# A minibinder against the helix and strands of PAP11

A tryptophan on a strand marked one side of the binding site on Arabidopsis thaliana PAP11 (probable plastid-lipid-associated protein 11, chloroplastic). On the other side, a helical stretch offered phenylalanines among charged residues.

Target sequence: CSIFANPAQRAKRKLLELISEEDRGLRTQKDPKKRDEIVNAIESMTVIGRSSITTDDSLSATWRLLWTTEKEQLFIIEKAGLFGTTAGDVLQVIDVNKRILNNVITFPPDGVFFVRSDIDIASPQRVNFRFNSAVLRGKNWELPLPPFGKGWFENVYMDGEIRVAKDIRGDYLIVDRAPYNWTESFV

Starting binder, 95 residues: SPETYLEQAKELLREAKELARQAVEEDRAGNYQEALLLYFQAIWKLFRALFELELALEQETDPSRREQLERLIKELEDKIWEYLERARQLEEKLS

Computed backbone of the complex, before any changes:
């Protein structure tokens, strides 16, 4: 390993530093200049990741949210206090071979909200998804909720640690690989 | 547009009020599991409505209309707390 970080490692380090104090994006919503800095850093990662395949088996993982611009997800995180809790880890659980994606928001100690989706690989970096069901679960109860929506996201950069994505609405997502696996039957 | 978000919020609020009415009926009847789920369904609808109102407020520039939206947001938050308080009591009963 070089004693000087290569350009890719410098760009990745810069991105991670920029998002580290942003409360998964809640602080960024109030700071357009910071958002622009992060988006510029994402563009650097996009260049680095150009032409790579980011939809192979290594995409299958439990991914934890580090930062996003997606307003609805951030709203749920911000407003967890109305429910007497805080949002814990926010996850994307992907299995490419089974063609599934679960979007998960945890509310310790017992709560979870998750959305099941089917996915298909549209290109070397693009994944199409369709929501098929959603569940809100508490200590001793479970509530199915109506699913809605479909779209795509594009993994513009992925390595053994992080993934950077852009979606159909122009929102961004930065996640890392969790040190655990999440499943629906976890309780 | 602010008007679109407001109309979506109003529909969600109407649906939430009907679910809450049903939750109260089940609660009074001693059907606590059913009541619990109905309360959370209502809360979910209110939460979605709250999101729509926040979007409306972000785009609204008229001071009078902004004040109206802020009052409605407060009303929804109060309803969420009210239903959640009962739902948590029922959750404990069923534990």
């Amino acid at each position: 390993c070089s004693i000087f970080a290569n350009p890719a490692q410098r760009a990745k380090r810069k991105l991670l530093e920029l998002i580290s104090e942003e409360d998964r994006g809640l602080r960024t919503q109030k700071d357009p200049k910071k958002r622009d800095e992060i988006v510029n850093a994402i563009e650097s990662m996009t260049v680095i990741g150009r032409s790579s395949i980011t939809t192979d088996d290594s995409l299958s993982a439990t991914w934890r949210l580090l930062w996003t611009t997606e307003k609805e997800q951030l709203f749920i995180i911000e407003k967890a206090g109305l429910f007497g809790t805080t949002a814990g880890d926010v996850l994307q659980v992907i299995d490419v071979n089974k063609r599934i994606l679960n979007n998960v928001i945890t509310f310790p100690p017992d709560g979870v909200f998750f959305v099941r989706s089917d996915i298909d690989i549209a290109s070397p970096q693009r994944v199409n998804f369709r929501f098929n069901s959603a569940v809100l679960r508490g200590k001793n109860w479970e509530l199915p909720l109506p699913p809605f929506g479909k779209g795509w996201f594009e993994n513009v950069y992925m390595d053994g640690e992080i993934r950077v994505a852009k979606d159909i609405r122009g929102d961004y997502l930065i996640v890392d690989r969790a040190p655990y696996n999440w499943t629906e039957s976890f309780v | 547009s602010p008007e679109t978000y407001l109309e979506q919020a109003k529909e969600l609020l109407r649906e939430a009020k009907e679910l809450a009415r049903q939750a109260v009926e089940e609660d009074r009847a001693g059907n606590y599991q059913e009541a619990l789920l109905l309360y959370f369904q209502a809360i979910w609808k209110l939460f979605r409505a709250l999101f729509e109102l926040e979007l409306a407020l972000e785009q609204e520039t008229d001071p009078s209309r902004r004040e109206q939206l802020e009052r409605l947001i407060k009303e929804l938050e109060d309803k969420i707390w009210e239903y959640l308080e009962r739902a948590r009591q029922l959750e404990e009963k069923l534990s």

The binder's helix 2 ran from target Trp141 to target Lys71, while its helix 3 met target Leu82, Phe83 and Trp141. All complexes were modeled, and the outcomes were predictions drawn from them, not measurements. Each mutant carried replacements in the binder and was compared with its parent, the best design so far, called the reference.

## The strand edge and the target helix

The first mutant had tyrosine in place of Leu37, which lay against target Trp141, and arginine in place of Trp81, which touched target Leu82. It was superior by the score and became the reference. Tyr37 reached target Leu143 and Pro144, and Arg81 kept the Leu82 contact, although binder Leu36 and Gln41 lost their strand contacts. Either replacement could have supplied the gain.

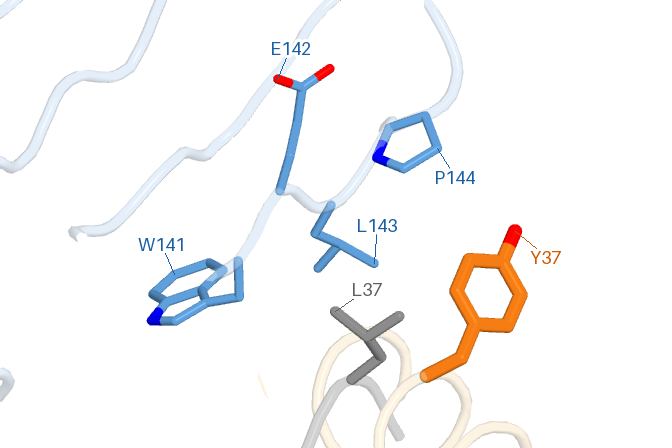
Tyrosine (new, orange) in place of Leu37 (old, gray), with target Trp141, Leu143 and Pro144 in blue. Each close-up shows one of several predicted models, with close polar atoms joined by dashes; the text goes by what most predictions agree on, which may be fewer bonds.

Leucine in place of Tyr37, the partner of target Leu143 and Pro144, came with tryptophan in place of Leu55, which grazed target Lys71. The pair was inferior by the score. Leu37 only brushed the strand, and Trp55 leaned on Lys71, which lost its salt bridge to binder Glu58. That loss may have hurt, as may repulsion between binder Glu54 and target Glu78.

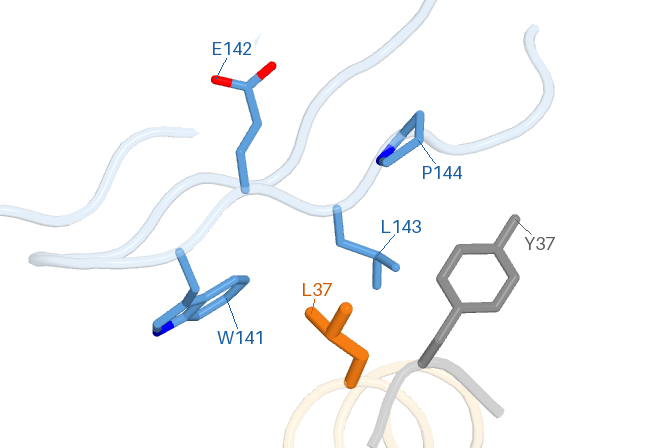
Leucine in place of Tyr37, beside target Trp141 through Pro144.

Leucine in place of Tyr37 was next paired with tryptophan in place of Phe51, whose ring met target Lys71, Glu72 and Phe75. By the score, this mutant was inferior. Leu37 rested on target Trp141 and Trp51 kept the old ring's partners, but binder Glu54 lost a salt bridge to target Lys79. The larger ring possibly disturbed its neighbors.

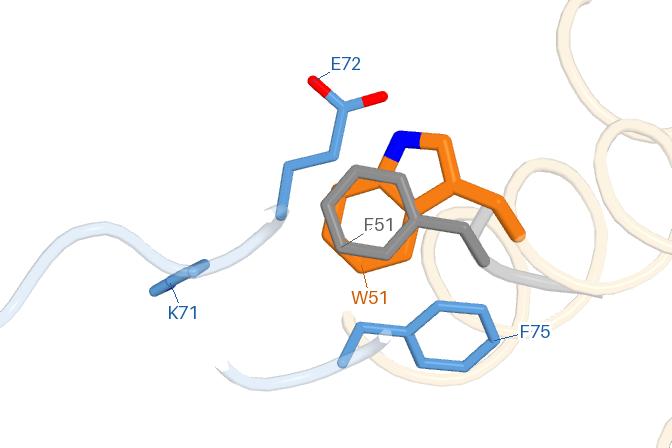
Tryptophan in place of Phe51, with target Lys71, Glu72 and Phe75.

Another mutant put tyrosine in place of Ile43, which touched target Phe83, and aspartate in place of Phe51, on the target helix. It proved far inferior by the score, and the binder could not be placed reliably. Crowding at position 43, or an acid near target Glu72 and Phe75, might have been responsible.

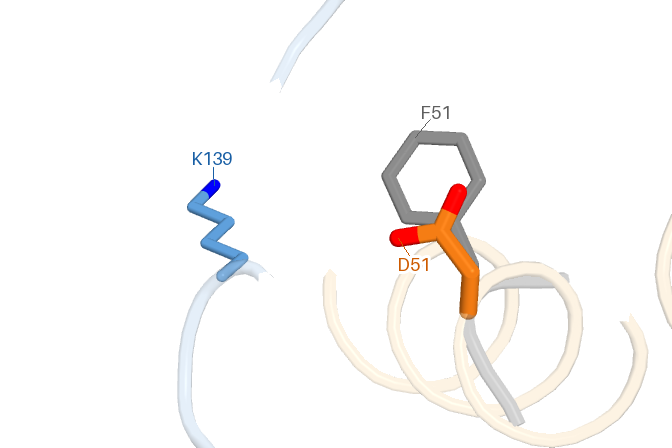
Aspartate in place of Phe51, with the old binder laid onto the new pose and target Lys139 drawn.

## Around target Trp141 and Phe83

Leucine in place of Tyr37, at the target strand, was combined with leucine in place of Ala87, a helix 3 residue without a steady partner. The score was essentially unchanged. Leu37 skimmed target Glu142 and Leu143, and Leu87 found no lasting contact, suggesting that the tyrosine was dispensable.

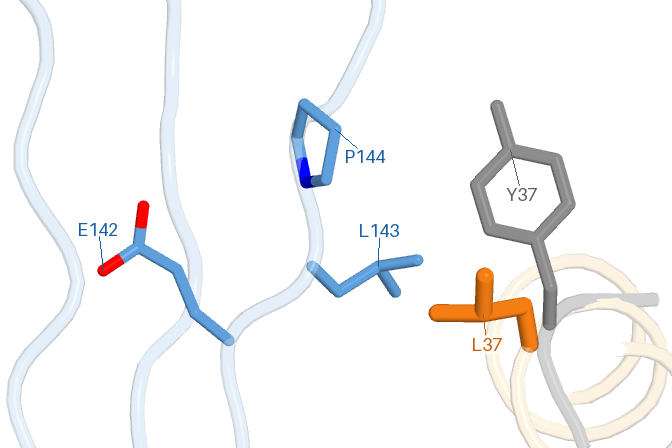
Leucine in place of Tyr37, near target Glu142, Leu143 and Pro144.

Methionine in place of Leu36, then without a steady contact, accompanied leucine in place of Tyr37, still on target Leu143 and Pro144. This mutant was superior by the score, and both replacements were kept. Met36 and Leu37 settled against target Trp141, and binder Gln41 regained Leu143. Fuller nonpolar cover of the indole ring was a plausible reason.

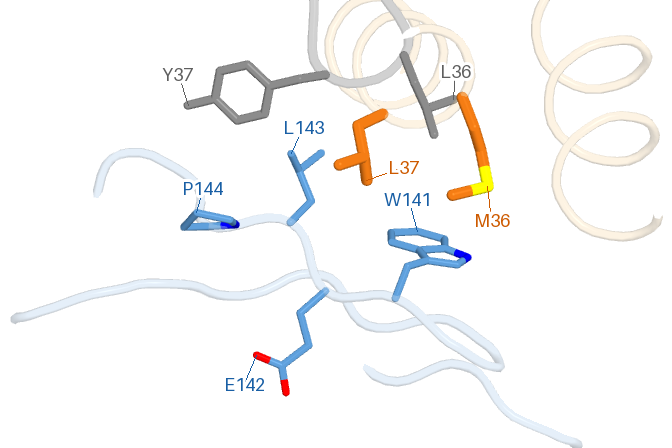
Leucine in place of Tyr37 and methionine in place of Leu36, with target Trp141 through Pro144.

Next came leucine in place of Met36, on target Trp141, and tryptophan in place of Phe47, which sat among target Phe75, Ile76, Lys79 and Phe83. The result was far inferior by the score. Both positions kept their partners, so the contacts did not explain the drop, though the indole may have fitted poorly.

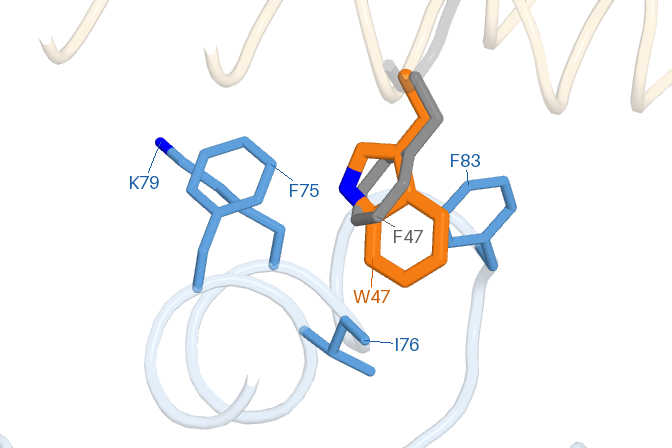
Tryptophan in place of Phe47, among target Phe75, Ile76, Lys79 and Phe83.

Leucine in place of Met36 was also tried with methionine in place of Arg48, which had no stable target contact. This mutant scored about level with the reference and was set aside. Leu36 still covered target Trp141 and Met48 stayed unengaged, so leucine at position 36 seemed to cost little.

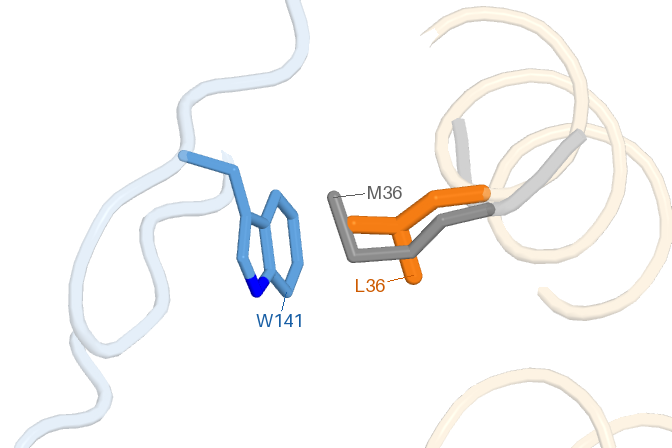
Leucine in place of Met36, beside target Trp141.

Tyrosine in place of Phe47, between target Phe75 and Phe83, then joined leucine in place of Met36. By the score, the combination was far inferior. Both positions retained their contacts, and Tyr47 added hydrogen bonds to the backbone of target Phe75 and Ile76. Those bonds perhaps failed to repay the burial of a hydroxyl in a snug, largely nonpolar space.

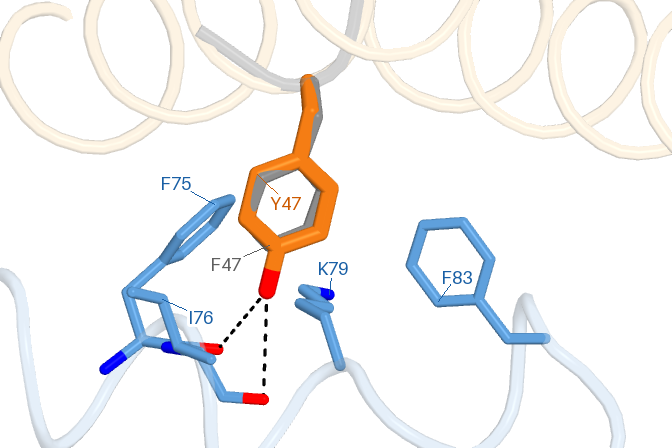
Tyrosine in place of Phe47, among target Phe75, Ile76, Lys79 and Phe83.

A further mutant had leucine in place of Gln33, which lacked a steady partner, and leucine in place of Met36, on target Trp141. It was inferior by the score. Leu33 made no lasting contact and Leu36 stayed on the tryptophan, leaving the decline unexplained.

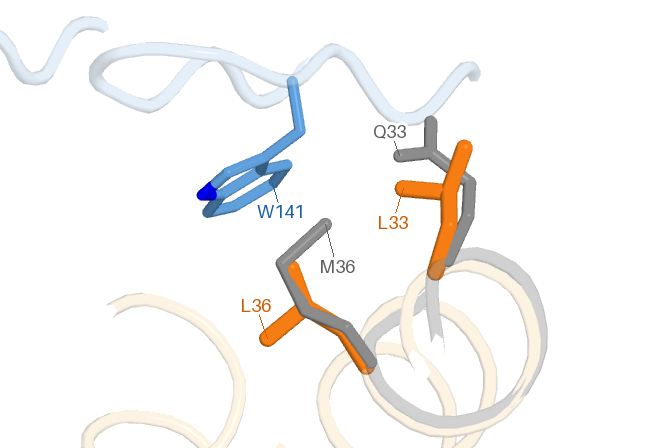
Leucines in place of Met36 and Gln33, with target Trp141.

## Helix 2 along the target helix

Three replacements came together: phenylalanine in place of Trp44, which touched target Phe113 and Leu145; tryptophan in place of the unengaged Arg48; and glutamate in place of Leu55, at the fringe of target Lys71. Superior by the score, this mutant became the reference. Phe44 kept both partners, Trp48 lay against target Glu72 and Ile76, and Glu55 formed a salt bridge with Lys71. The added packing and charge pairing probably outweighed a close approach of binder Glu54 to target Glu78, but no single replacement could be credited.

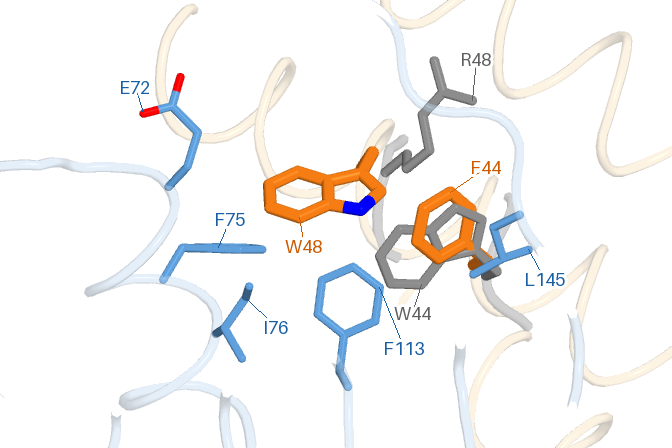
Phenylalanine in place of Trp44 and tryptophan in place of Arg48, with target Glu72, Phe75, Ile76, Phe113 and Leu145.

Isoleucine in place of Leu50, a neighbor of target Phe75, was tested alone. The score hardly moved, and the reference stood. Ile50 held that contact, apparently an adequate substitute, although binder Phe44, Glu54 and Ile80 each lost some packing.

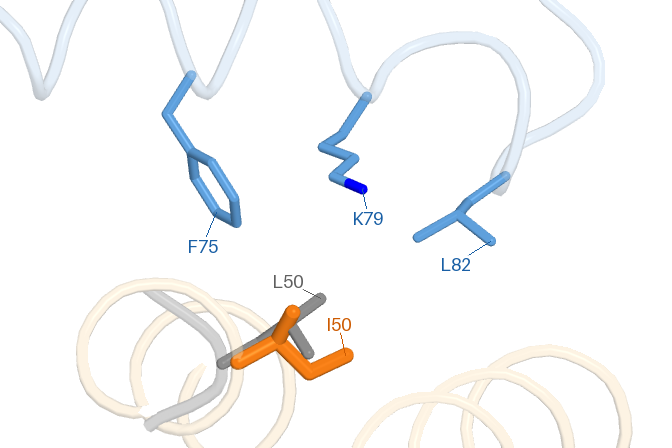
Isoleucine in place of Leu50, with target Phe75, Lys79 and Leu82.

## Helix 3 and the strand side of helix 2

Leucine in place of Met36, on target Trp141, came with methionine in place of Leu84, which pressed on target Phe83, and tyrosine in place of Arg88, which only grazed it. The mutant was slightly superior by the score, and all three were carried forward. Leu36 and Met84 kept the old contacts, while Tyr88 hydrogen-bonded to the Phe83 backbone. That bond may have helped, as may the separation of binder Glu54 from target Glu78.

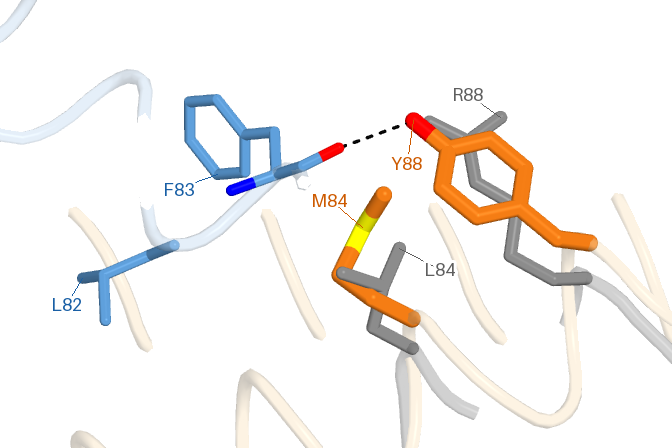
Methionine in place of Leu84 and tyrosine in place of Arg88, with target Leu82 and Phe83.

At the binder's tail, threonine went in place of Ser95, which lightly touched target Lys139 and Asn140. The mutant was comparable by the score and was not kept. Thr95 made the same glancing contacts, probably too peripheral for an extra methyl to matter.

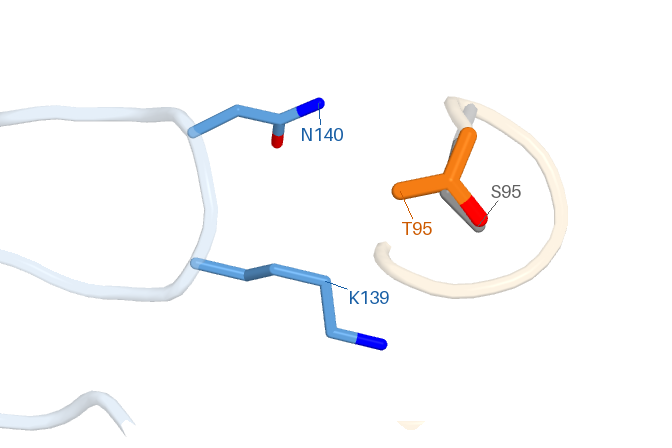
Threonine in place of Ser95, near target Lys139 and Asn140.

Lysine in place of Leu38 and glutamate in place of Lys45, both at positions without steady contacts, accompanied methionine in place of Gln41, which rested on target Leu143. The score showed no clear difference, so the reference remained. Met41 touched the same leucine, and the new charges engaged nothing, presumably facing solvent.

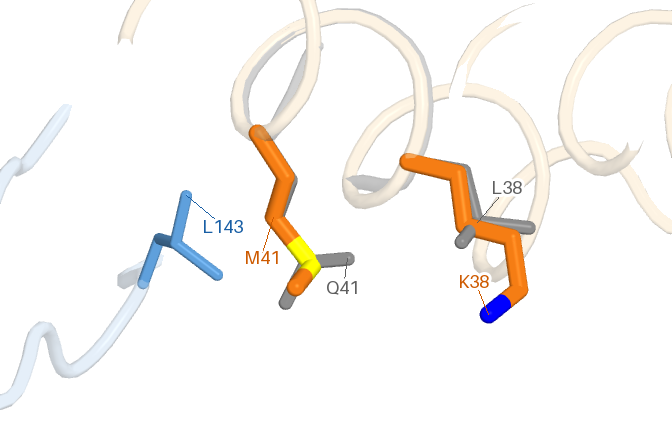
Methionine in place of Gln41 and lysine in place of Leu38, with target Leu143.

Lysine in place of Leu38 and glutamate in place of Lys45 recurred with tyrosine in place of Phe44, then touching target Leu145. This mutant roughly tied with the reference and was not adopted. Tyr44 reached target Phe113 as well, while the charges stayed unengaged. Position 44 seemed to tolerate a hydroxyl.

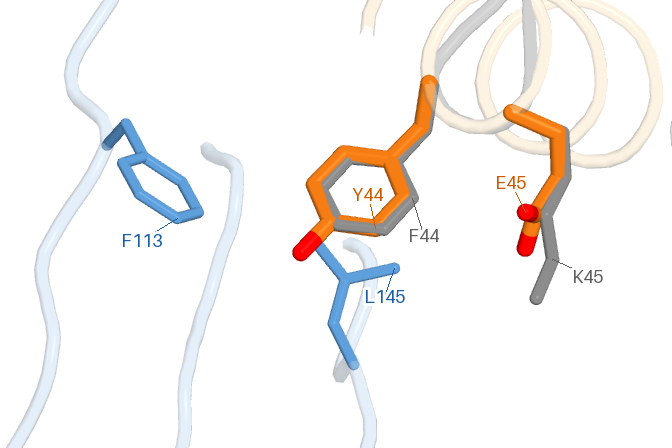
Tyrosine in place of Phe44 and glutamate in place of Lys45, with target Phe113 and Leu145.

## The whole interface

The best design was the mutant that introduced Met84 and Tyr88. It also differed from the start by Phe44, Trp48, Glu55 and Arg81, and it was far superior to the start by the score, with a confidently predicted interface.

Final binder: SPETYLEQAKELLREAKELARQAVEEDRAGNYQEALLLYFQAIFKLFWALFELEEALEQETDPSRREQLERLIKELEDKIREYMERAYQLEEKLS

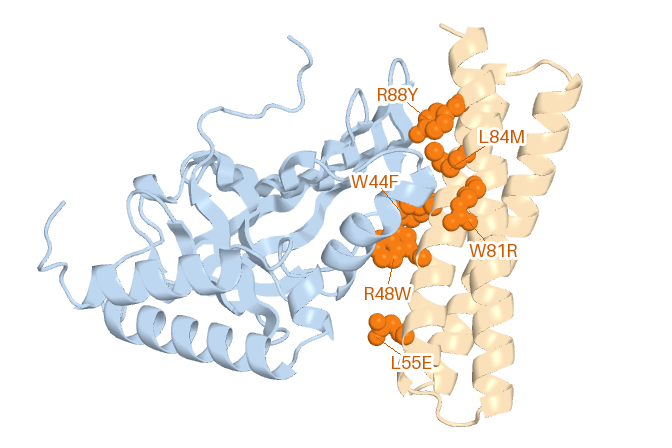
The final complex, with the target pale blue, the binder pale orange and side chains that differ from the start as orange spheres.

Against the target helix, the predictions favored phenylalanine at binder positions 47 and 51, flanked by aliphatic residues at 43, 50 and 84. The best design added Trp48 over target Ile76 and Tyr88 at the backbone of target Phe83. Its glutamates met the target's lysines: Glu55 and Glu58 paired with Lys71, Glu54 and Glu77 with Lys79, and Glu92 with Lys139.

Around target Trp141, the models favored nonpolar cover from leucine or methionine at binder position 36, Leu37 and Phe40, with a hydrogen bond from binder Glu91. An aromatic ring at position 44 suited target Leu145.

The predictions argued most clearly against tryptophan or tyrosine at position 47, even with contacts preserved. Mutants with tryptophan at 51 or 55, or leucine at 33, were also disfavored, and the pairing of Tyr43 with Asp51 strongly so, although none of these replacements was tested alone.